An aspartate, negatively charged and just along a loop from a second one, marks this site on homogentisate 1,2-dioxygenase from an unclassified Sphingomonas. Nearby lie leucines and methionines, and the binder facing them is a nanobody.

Target: MPLPLGQRVEVKLLSMASVDFDVAPEGTAPGREGGLLMLVVPAPGRYRVMLGGPAWIDLVAAGKPLASVGHDHGPACSGIRKMVDFQLAAGRYTLQLSGAQTATIAVMVVPVVNEGNQ

Starting nanobody: DVQLVESGGGVVQPGGSLRLSCVASGYTVSNAVSGWYRQAPGKEREKVAHISFDGSTYYADSAKGRFTISRDESKNTVYLQMNSLRPEDTAAYYCRAMPFLLNADYWGQGTLVTVSS

Modelled complex:
Amino acid sequence: MPLPLGQRVEVKLLSMASVDFDVAPEGTAPGREGGLLMLVVPAPGRYRVMLGGPAWIDLVAAGKPLASVGHDHGPACSGIRKMVDFQLAAGRYTLQLSGAQTATIAVMVVPVVNEGNQ
Amino acid sequence: DVQLVESGGGVVQPGGSLRLSCVASGYTVSNAVSGWYRQAPGKEREKVAHISFDGSTYYADSAKGRFTISRDESKNTVYLQMNSLRPEDTAAYYCRAMPFLLNADYWGQGTLVTVSS
């Protein structure tokens, strides 16, 4: 079952050594946690990956990591600790999380929709 | 509720071929990262191959060019086609799955592959 869009999900992570990453992850410090999520993008567009804690985000398709088109920290009152944007075609993606210090992490992915701007 | 059942192991001469099967239940194989691992006696378990959510495949150097991982959604099965087998490929082979949003990775019982003349 893919990661539901627009819905905050608490994701269980595994030790980094236990994860079959598609590409070498950015977060490689010892004792850190990681995981893989399936993202299904139903329509081309800009998508925002949001985390409730610190971790590295890699989005992978066809064996290649995708370049982000923006990243930031969430607003102080939001509970969002990291946001990374990607311009994506429709399709399936591996969302790689790495370097987390916790056994779980909140994740949400939303399409970025701005009326009149996009 | 998740189960992985491997089959297809056996004894084969060097240069031979085997196809391993891993029948999954409790999830759909396209919604998981699936892989094959092996462990020879006295050695650490090592990855052989995995297949990602989008169907992309990844291989350890020892398997490249000889082994092919694939899946068949209609049979909910992951395969490892092993060609040009060598004595060094002798090991117990394990199917592994990481279904999305489940609380752990899952392992099969293992199937033995012996390559000897």

All structures and binding effects here are computed, and only experiments could confirm them. Each mutant is compared with the reference, the best design so far.

Numbering is sequential along each chain, so binder positions 28–31 fall in CDR1, 50–58 in CDR2 and 96–105 in CDR3. Edited residues belong to the binder, and the residues they touch belong to the target.

## Mutant 1

Problem: Asn31 rests against Met1 and Met38, and Phe100 against Met1, Pro2, Leu3 and Leu37. What would you expect from Asn31Phe and Phe100Tyr?

Solution: Expect roughly unchanged binding. Phe31 adds Pro2, while Tyr100 adds Met38 and hydrogen bonds to the Met1 and Leu3 backbone, without evident benefit.

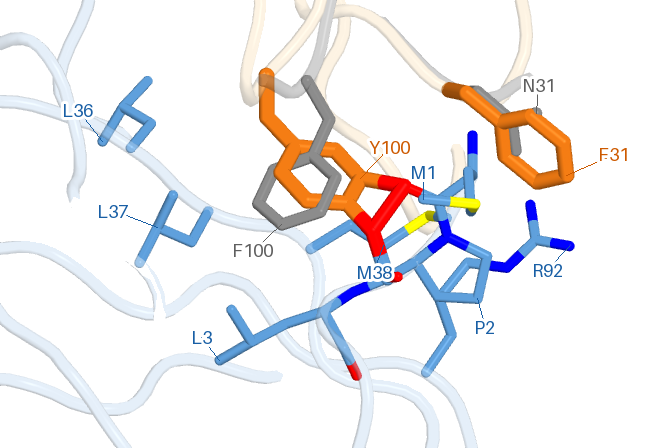
Phe100Tyr and Asn31Phe near Met1, Leu3 and Met38, with old side chains gray, new ones orange and target residues blue. Here and below, any dashes link polar atoms that lie close in one sampled model; a bond that most other predictions lack is treated as absent in the text.

## Mutant 2

Problem: Arg96 forms a salt bridge with Asp20 and hydrogen-bonds to the Ser18 backbone. What might Asn31Thr, Arg96Pro and Phe100Asp do to binding?

Solution: Probably weaken it greatly, as modelled. No reliable pose emerges. Losing the salt bridge and putting charge against a greasy patch could both contribute.

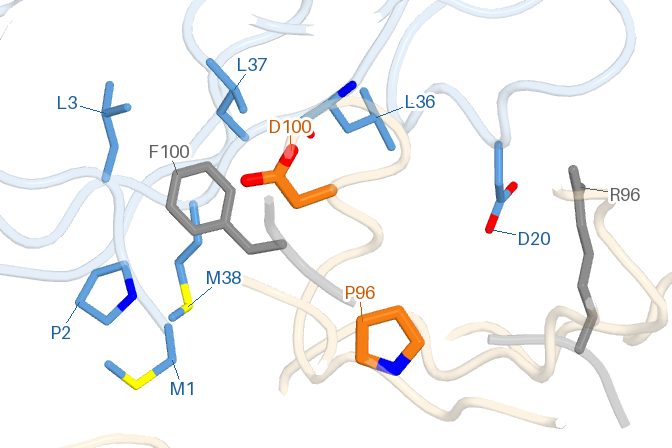
Phe100Asp and Arg96Pro with Met1, Asp20 and Leu37.

## Mutant 3

Problem: Ser30 grazes Met38 and Arg92, and Tyr58 lies against Asp22 and Gly63. Are Ser30Arg, Tyr58Met and Phe100Trp together enhancing, neutral or detrimental?

Solution: Neutral, by prediction. Trp100 keeps the old contacts, reaches Met38 and bonds to the Met1 backbone. Met58 loses Gly63 and Arg30 meets the like-charged Arg92, so gains and costs may cancel.

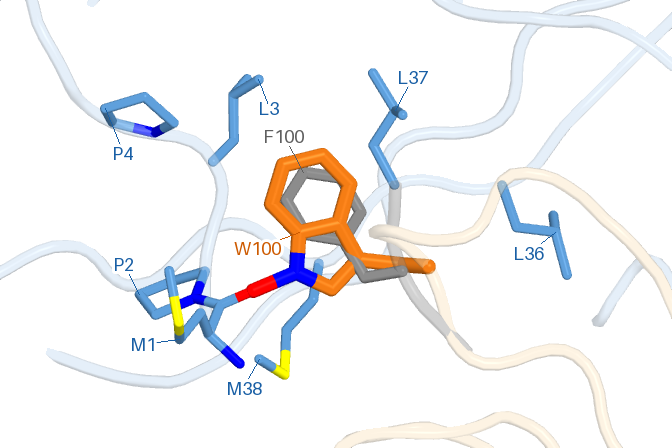
Phe100Trp beside Met1, Leu3, Leu37 and Met38.

## Mutant 4

Problem: Neither Leu102 nor Asp105 touches the target consistently. Do Leu102Ser and Asp105Ile reduce affinity?

Solution: No, they raise predicted affinity, and this becomes the reference. Ser102 only brushes Lys12, but Ile105 settles on Leu14 as binder Met98 shifts from Leu14 to Leu36. Covering both leucines plausibly helps.

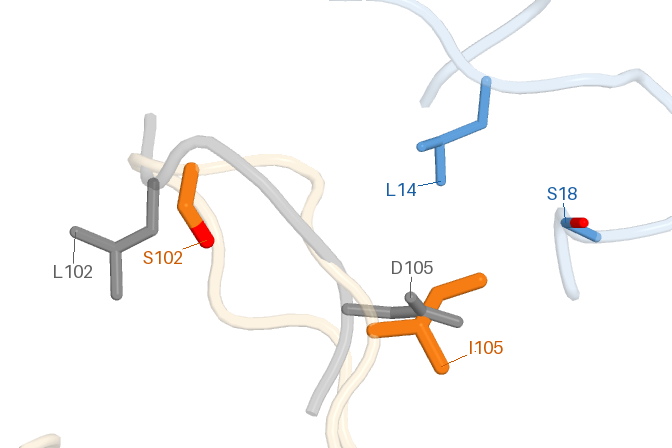
Asp105Ile and Leu102Ser with Leu14 and Ser18.

## Mutant 5

Problem: His50 hydrogen-bonds to Asp22 and the Asp20 backbone, Arg96 pairs with Asp20, and Phe100 covers the patch around Leu37. With His50Ser, Arg96His and Phe100Val, is the complex more or less stable?

Solution: Much less stable in the prediction, with no dependable pose. All three side chains shrink, probably loosening the polar and hydrophobic contacts at once.

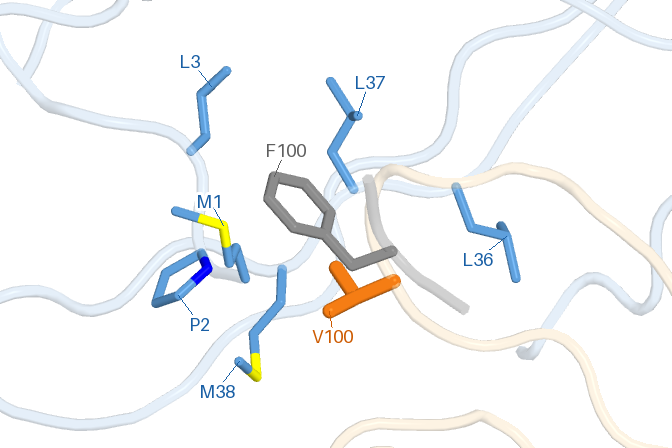
Phe100Val near Met1, Leu3 and Leu37.

## Mutant 6

Problem: Phe53 lies over Leu36, Leu37, Met38 and Thr94, Met98 touches Leu36, and Phe100 reaches from Met1 to Met38. What would you expect from Phe53Trp, Met98Leu and Phe100Tyr?

Solution: Expect much stronger binding; this is the new reference. Trp53 moves onto Met38, Arg92 and Tyr93, and hydrogen-bonds to Thr94. Tyr100 takes over Leu36 alongside Leu37 and Met38, Leu98 meets Leu14, and binder Leu101 gains a backbone-to-backbone hydrogen bond with Leu36. The gain may come from this joint rearrangement, since Tyr100 brought no evident benefit in mutant 1.

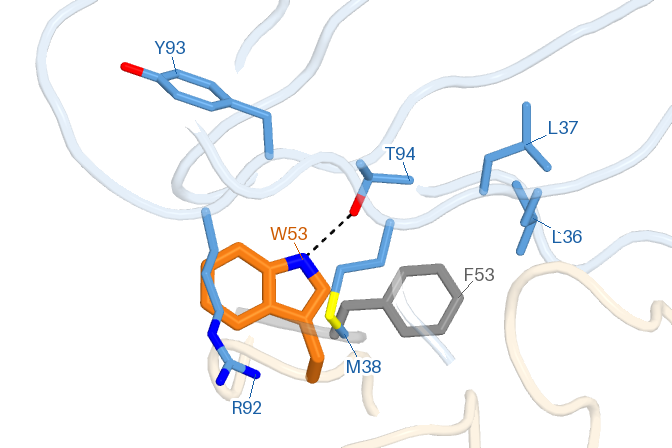
Phe53Trp among Leu36, Met38, Arg92, Tyr93 and Thr94.

## Mutant 7

Problem: Trp53 bonds to Thr94, Leu98 touches Leu14, and Leu101 packs against Met1 and Leu37. What might Trp53Phe, Leu98Met and Leu101Ile do to binding?

Solution: Probably weaken it sharply, as computed. Phe53 and Met98 return to Leu36, the Thr94 hydrogen bond disappears, and Ile101 loses the backbone pairing. Tyr100 apparently cannot sustain the arrangement alone.

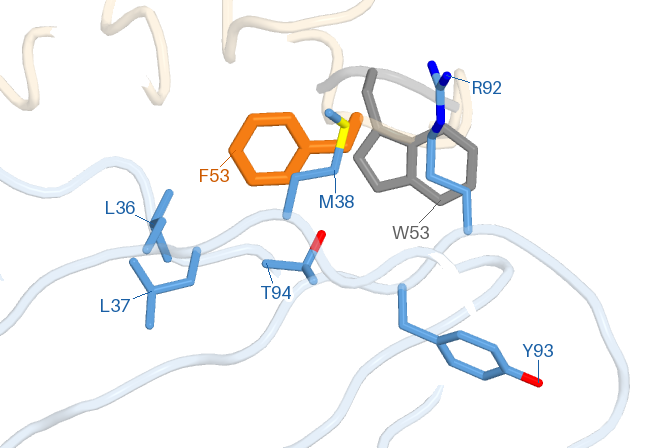
Trp53Phe beside Leu36, Met38, Arg92 and Thr94.

## Mutant 8

Problem: Leu101 holds Met1 and Leu37, Ser102 skims Met1 and Lys12, and Ile105 covers Leu14. How would you classify Leu101Met, Ser102Asn and Ile105Met?

Solution: Strongly detrimental to predicted affinity. Met101 keeps its backbone bond but turns to Leu3, Asn102 contributes little, and Met105 leaves Leu14 for Ser18. Lost hydrophobic packing is a likely cost.

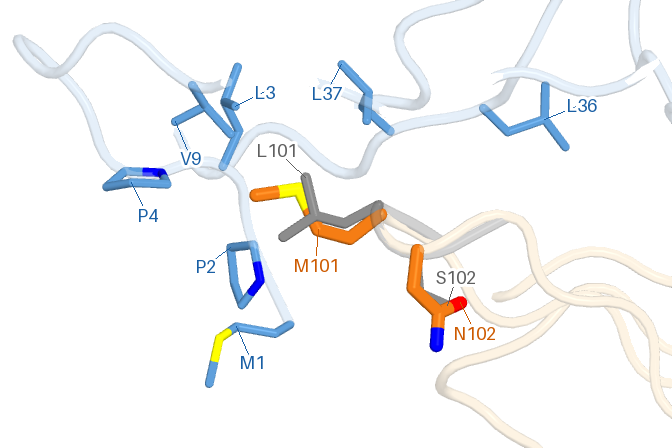
Leu101Met and Ser102Asn near Met1, Leu3 and Leu37.

## Mutant 9

Problem: Arg96 engages Ser18 and Asp20, while Leu101 pairs with the Leu36 backbone. Do Arg96Asn and Leu101Phe reduce affinity?

Solution: Yes, predicted affinity drops steeply, and the pose is uncertain. Short, uncharged asparagine cannot form the salt bridge, though Phe101 may share the blame.

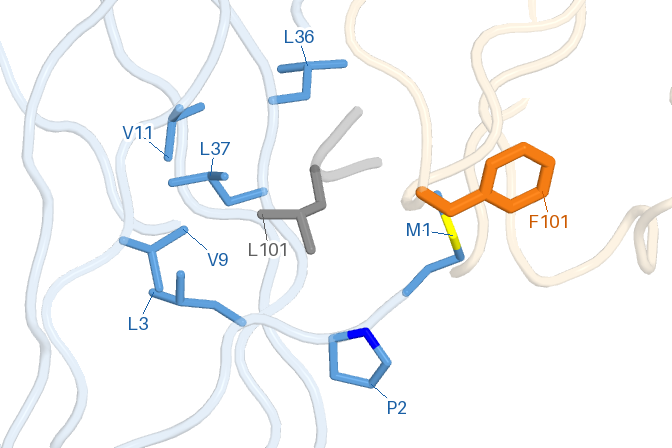
Leu101Phe, laid onto the earlier design's pose, near Met1, Val9 and Leu37.

## Mutant 10

Problem: Leu98 sits on Leu14, Leu101 on Met1 and Leu37, and Ser102 at the fringe. Would Leu98Phe, Leu101Phe and Ser102Trp make the complex more or less stable?

Solution: Far less stable, as modelled. Phe98 adds Val19 and Leu36, Phe101 adds Leu3, and Trp102 finds no steady partner. The contacts do not explain the drop.

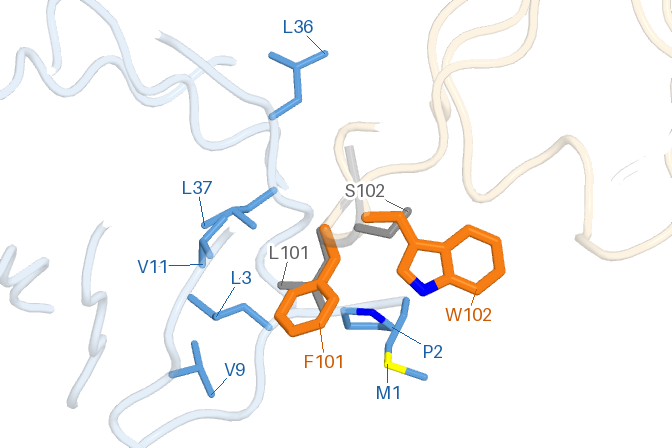
Leu101Phe and Ser102Trp with Met1, Leu3 and Leu37.

## Mutant 11

Problem: Thr28 and Val29 make no lasting target contact, and Pro99 just grazes Met1. What would you expect from Thr28Ser, Val29Phe and Pro99Leu?

Solution: Expect stronger binding, and these edits join the reference. None of the new residues steadily touches the target, yet binder Asn31 now bonds to the Met1 backbone and binder Leu98 reaches Val19 and Asp20. The edits may work indirectly, by reshaping the loops.

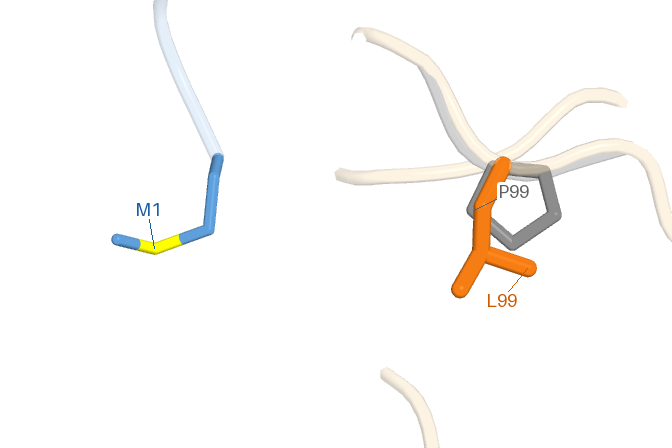
Pro99Leu with the target's Met1.

## Mutant 12

Problem: Leu98 now nestles among Leu14, Val19, Asp20 and Leu36, while Tyr100 covers Leu36, Leu37 and Met38. What might Leu98Ile and Tyr100Trp do to binding?

Solution: Probably weaken it substantially, by prediction. Ile98 retains only Leu14, and Trp100 only Met38. Shape seems to matter as well as greasiness, although tryptophan was tolerated in mutant 3's earlier arrangement.

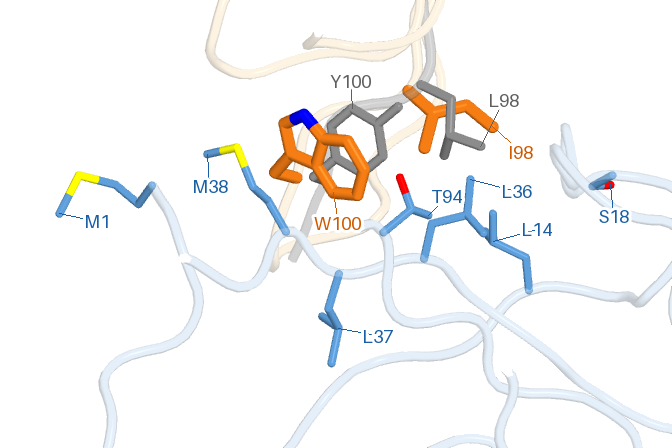
Tyr100Trp and Leu98Ile near Leu14, Leu36 and Met38.

## Mutant 13

Problem: Arg96 holds Ser18 and Asp20, and Tyr100 lies across Leu36 to Met38. Are Arg96His and Tyr100Asn enhancing, neutral or detrimental?

Solution: Highly detrimental in the prediction. His96 hydrogen-bonds to Asp20 but loses the salt bridge and Ser18. Asn100 bonds to the Met1 and Met38 backbone but abandons both leucines. These hydrogen bonds appear to be poor substitutes for charge pairing and packing.

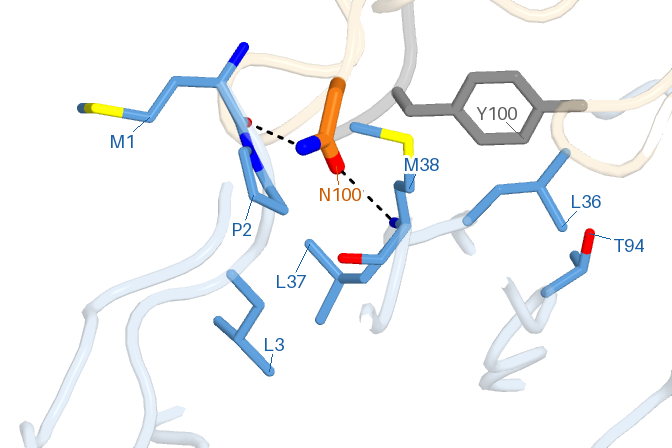
Tyr100Asn beside Met1, Leu36, Leu37 and Met38.

## Mutant 14

Problem: Ser30 brushes Met38 and Arg92, while Asn31 and Asp54 bond to the backbones of Met1 and Ala62, respectively. Do Ser30Thr, Asn31Arg and Asp54Glu reduce affinity?

Solution: Yes, they lower predicted affinity. Thr30 grazes Met38 and Arg31 leans on it, but both backbone bonds vanish, and Glu54 remains near the like-charged Asp22. The shorter side chains probably suit those bonds better.

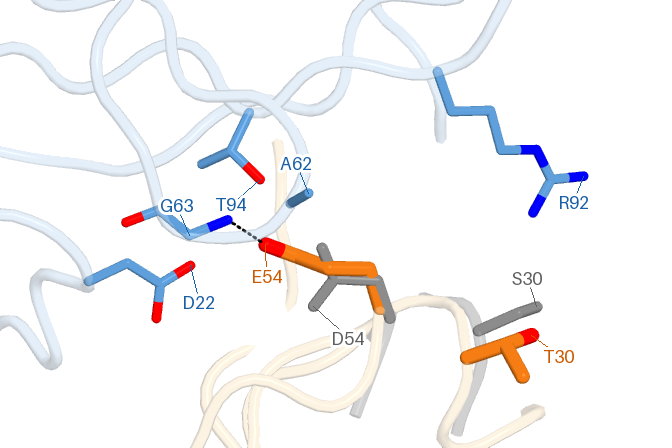
Asp54Glu and Ser30Thr with Asp22, Ala62 and Arg92.

## Mutant 15

Problem: Ser52 hydrogen-bonds to Asp22, Leu101 touches Met1 and Leu37, and Ile105 touches Leu14. With Ser52Tyr, Leu101Ile and Ile105Leu, is the complex more or less stable?

Solution: Much less stable, as computed. Ile101 keeps Leu37 and its backbone pairing, and Leu105 keeps Leu14. Tyr52 bonds to the backbone from Asp20 to Asp22, but binder His50, Asp54 and Ser56 all lose hydrogen bonds, suggesting that the bulky ring displaces CDR2.

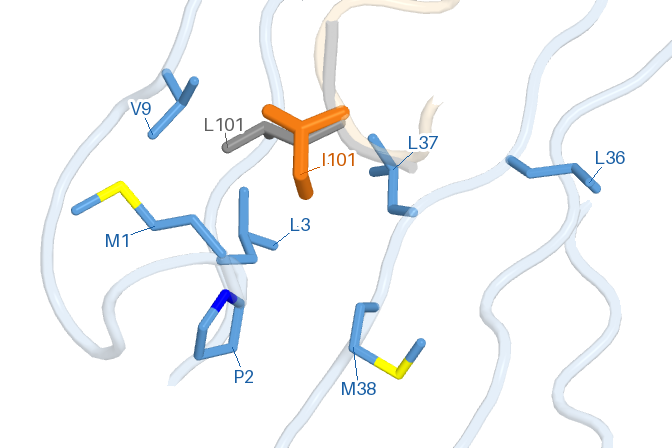
Leu101Ile near Pro2, Leu3 and Leu37.

## Mutant 16

Problem: Ser56 bonds to the Gly63 backbone, and Leu101 rests on Met1 and Leu37. What would you expect from Ser56Thr and Leu101Tyr?

Solution: Expect about the same binding. Both keep their hydrogen bonds, with Thr56 adding packing on Asp22 and Gly63, and Tyr101 on Leu3 and Val9. Position 101 apparently has room for a ring, so size alone is unlikely to explain the Phe101 mutants.

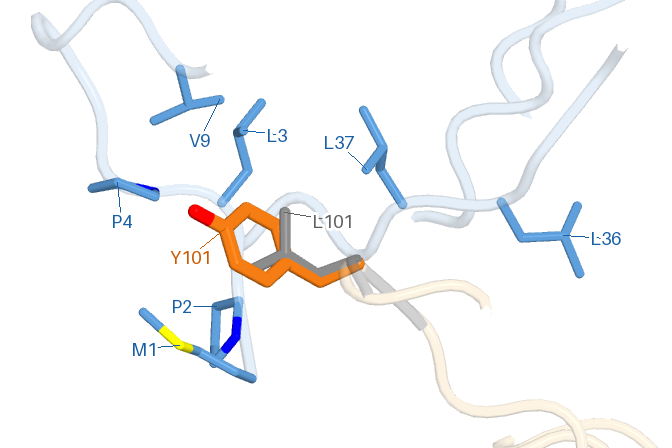
Leu101Tyr among Met1, Leu3, Val9 and Leu37.

## Mutant 17

Problem: Ser30 lies at the edge by Met38 and Arg92, and Leu98 sits between Leu14, Val19, Asp20 and Leu36. What might Ser30Gln and Leu98Arg do to binding?

Solution: Probably weaken it severely, as modelled. Gln30 bonds to Arg92 and Arg98 to the Ser18 backbone, but Arg98 loses Asp20 and Leu36. A charge likely fits poorly in this mostly hydrophobic spot.

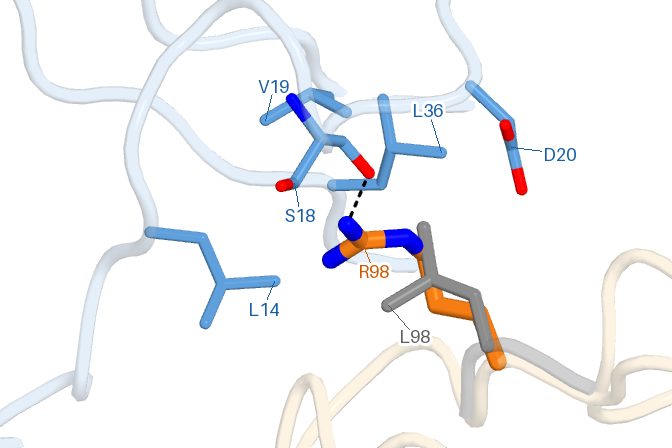
Leu98Arg among Leu14, Ser18, Val19, Asp20 and Leu36.

## Mutant 18

Problem: Ser30 is peripheral, while Tyr100 and Leu101 both pack against Leu37. How would you classify Ser30Gly, Tyr100Arg and Leu101Tyr?

Solution: Very detrimental to predicted binding, with no convincing pose. Tyr101 was tolerated in mutant 16, so suspicion falls on a charge against the leucines, though Gly30 could contribute.

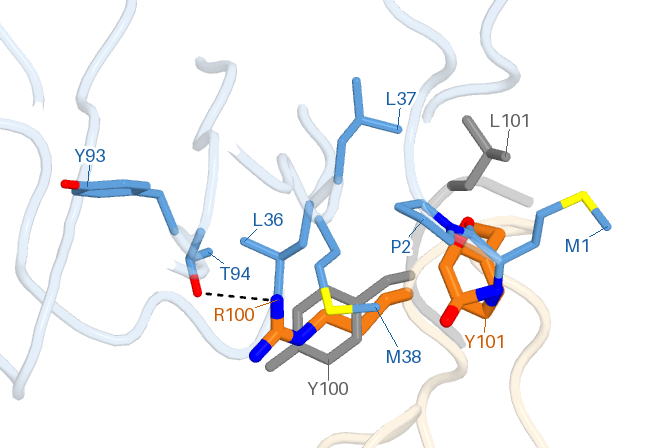
Tyr100Arg and Leu101Tyr near Met1, Leu36, Leu37 and Met38.

## Mutant 19

Problem: Arg96 engages Ser18 and Asp20, and Leu101 touches Met1, Leu36 and Leu37. Do Arg96Lys and Leu101Val reduce affinity?

Solution: No, predicted affinity stays about level. Lys96 preserves both interactions, and Val101 keeps Leu37 and the backbone pairing while trading Met1 for Pro2. A long, positive side chain seems to be what position 96 needs.

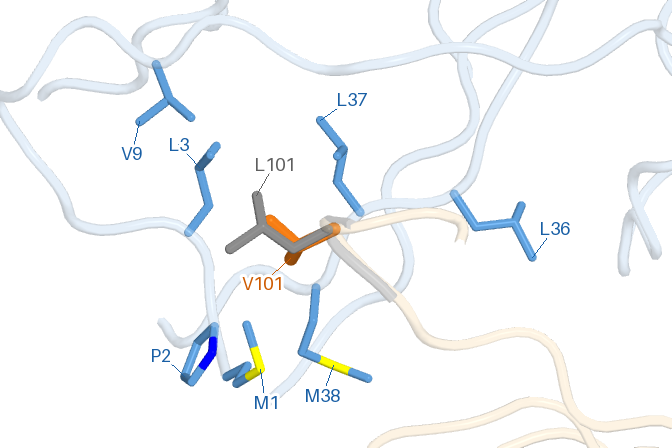
Leu101Val beside Pro2, Leu36 and Leu37.

## What the target wants

The best design is mutant 11, which also carries the edits of mutants 4 and 6. It is predicted to bind far more strongly than the starting nanobody, with a confidently modelled interface.

Final nanobody: DVQLVESGGGVVQPGGSLRLSCVASGYSFSNAVSGWYRQAPGKEREKVAHISWDGSTYYADSAKGRFTISRDESKNTVYLQMNSLRPEDTAAYYCRALLYLSNAIYWGQGTLVTVSS

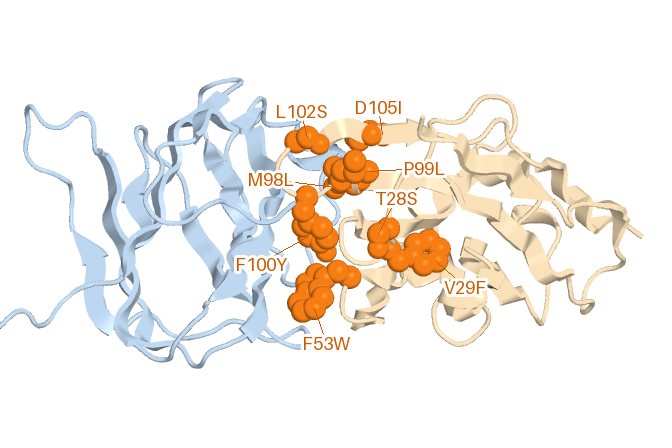
The final complex, with the target pale blue, the binder pale orange and side chains that differ from the start as orange spheres.

The predictions favor positive charge facing the target's Asp20: arginine or lysine at binder position 96, supported by framework Lys47 and Tyr37. In CDR2, they favor compact hydrogen-bonding residues, with His50 and Ser52 on Asp22, Asp54 on the Ala62 backbone, and serine or threonine at 56 on Gly63.

The target's hydrophobic surface is best served by binder Trp53 on Met38 and Thr94, Leu98 between Leu14 and Leu36, Tyr100 across Leu36 to Met38, and Ile105 on Leu14. Position 101 accepts leucine, valine or tyrosine, each touching Leu37 and pairing with the Leu36 backbone.

The predictions argue against losing the charge at 96, placing polar or charged side chains at 98 or 100, and adding bulk at 52. Because edits came in groups, these preferences remain inferences, and extra contacts alone do not reliably improve predicted binding.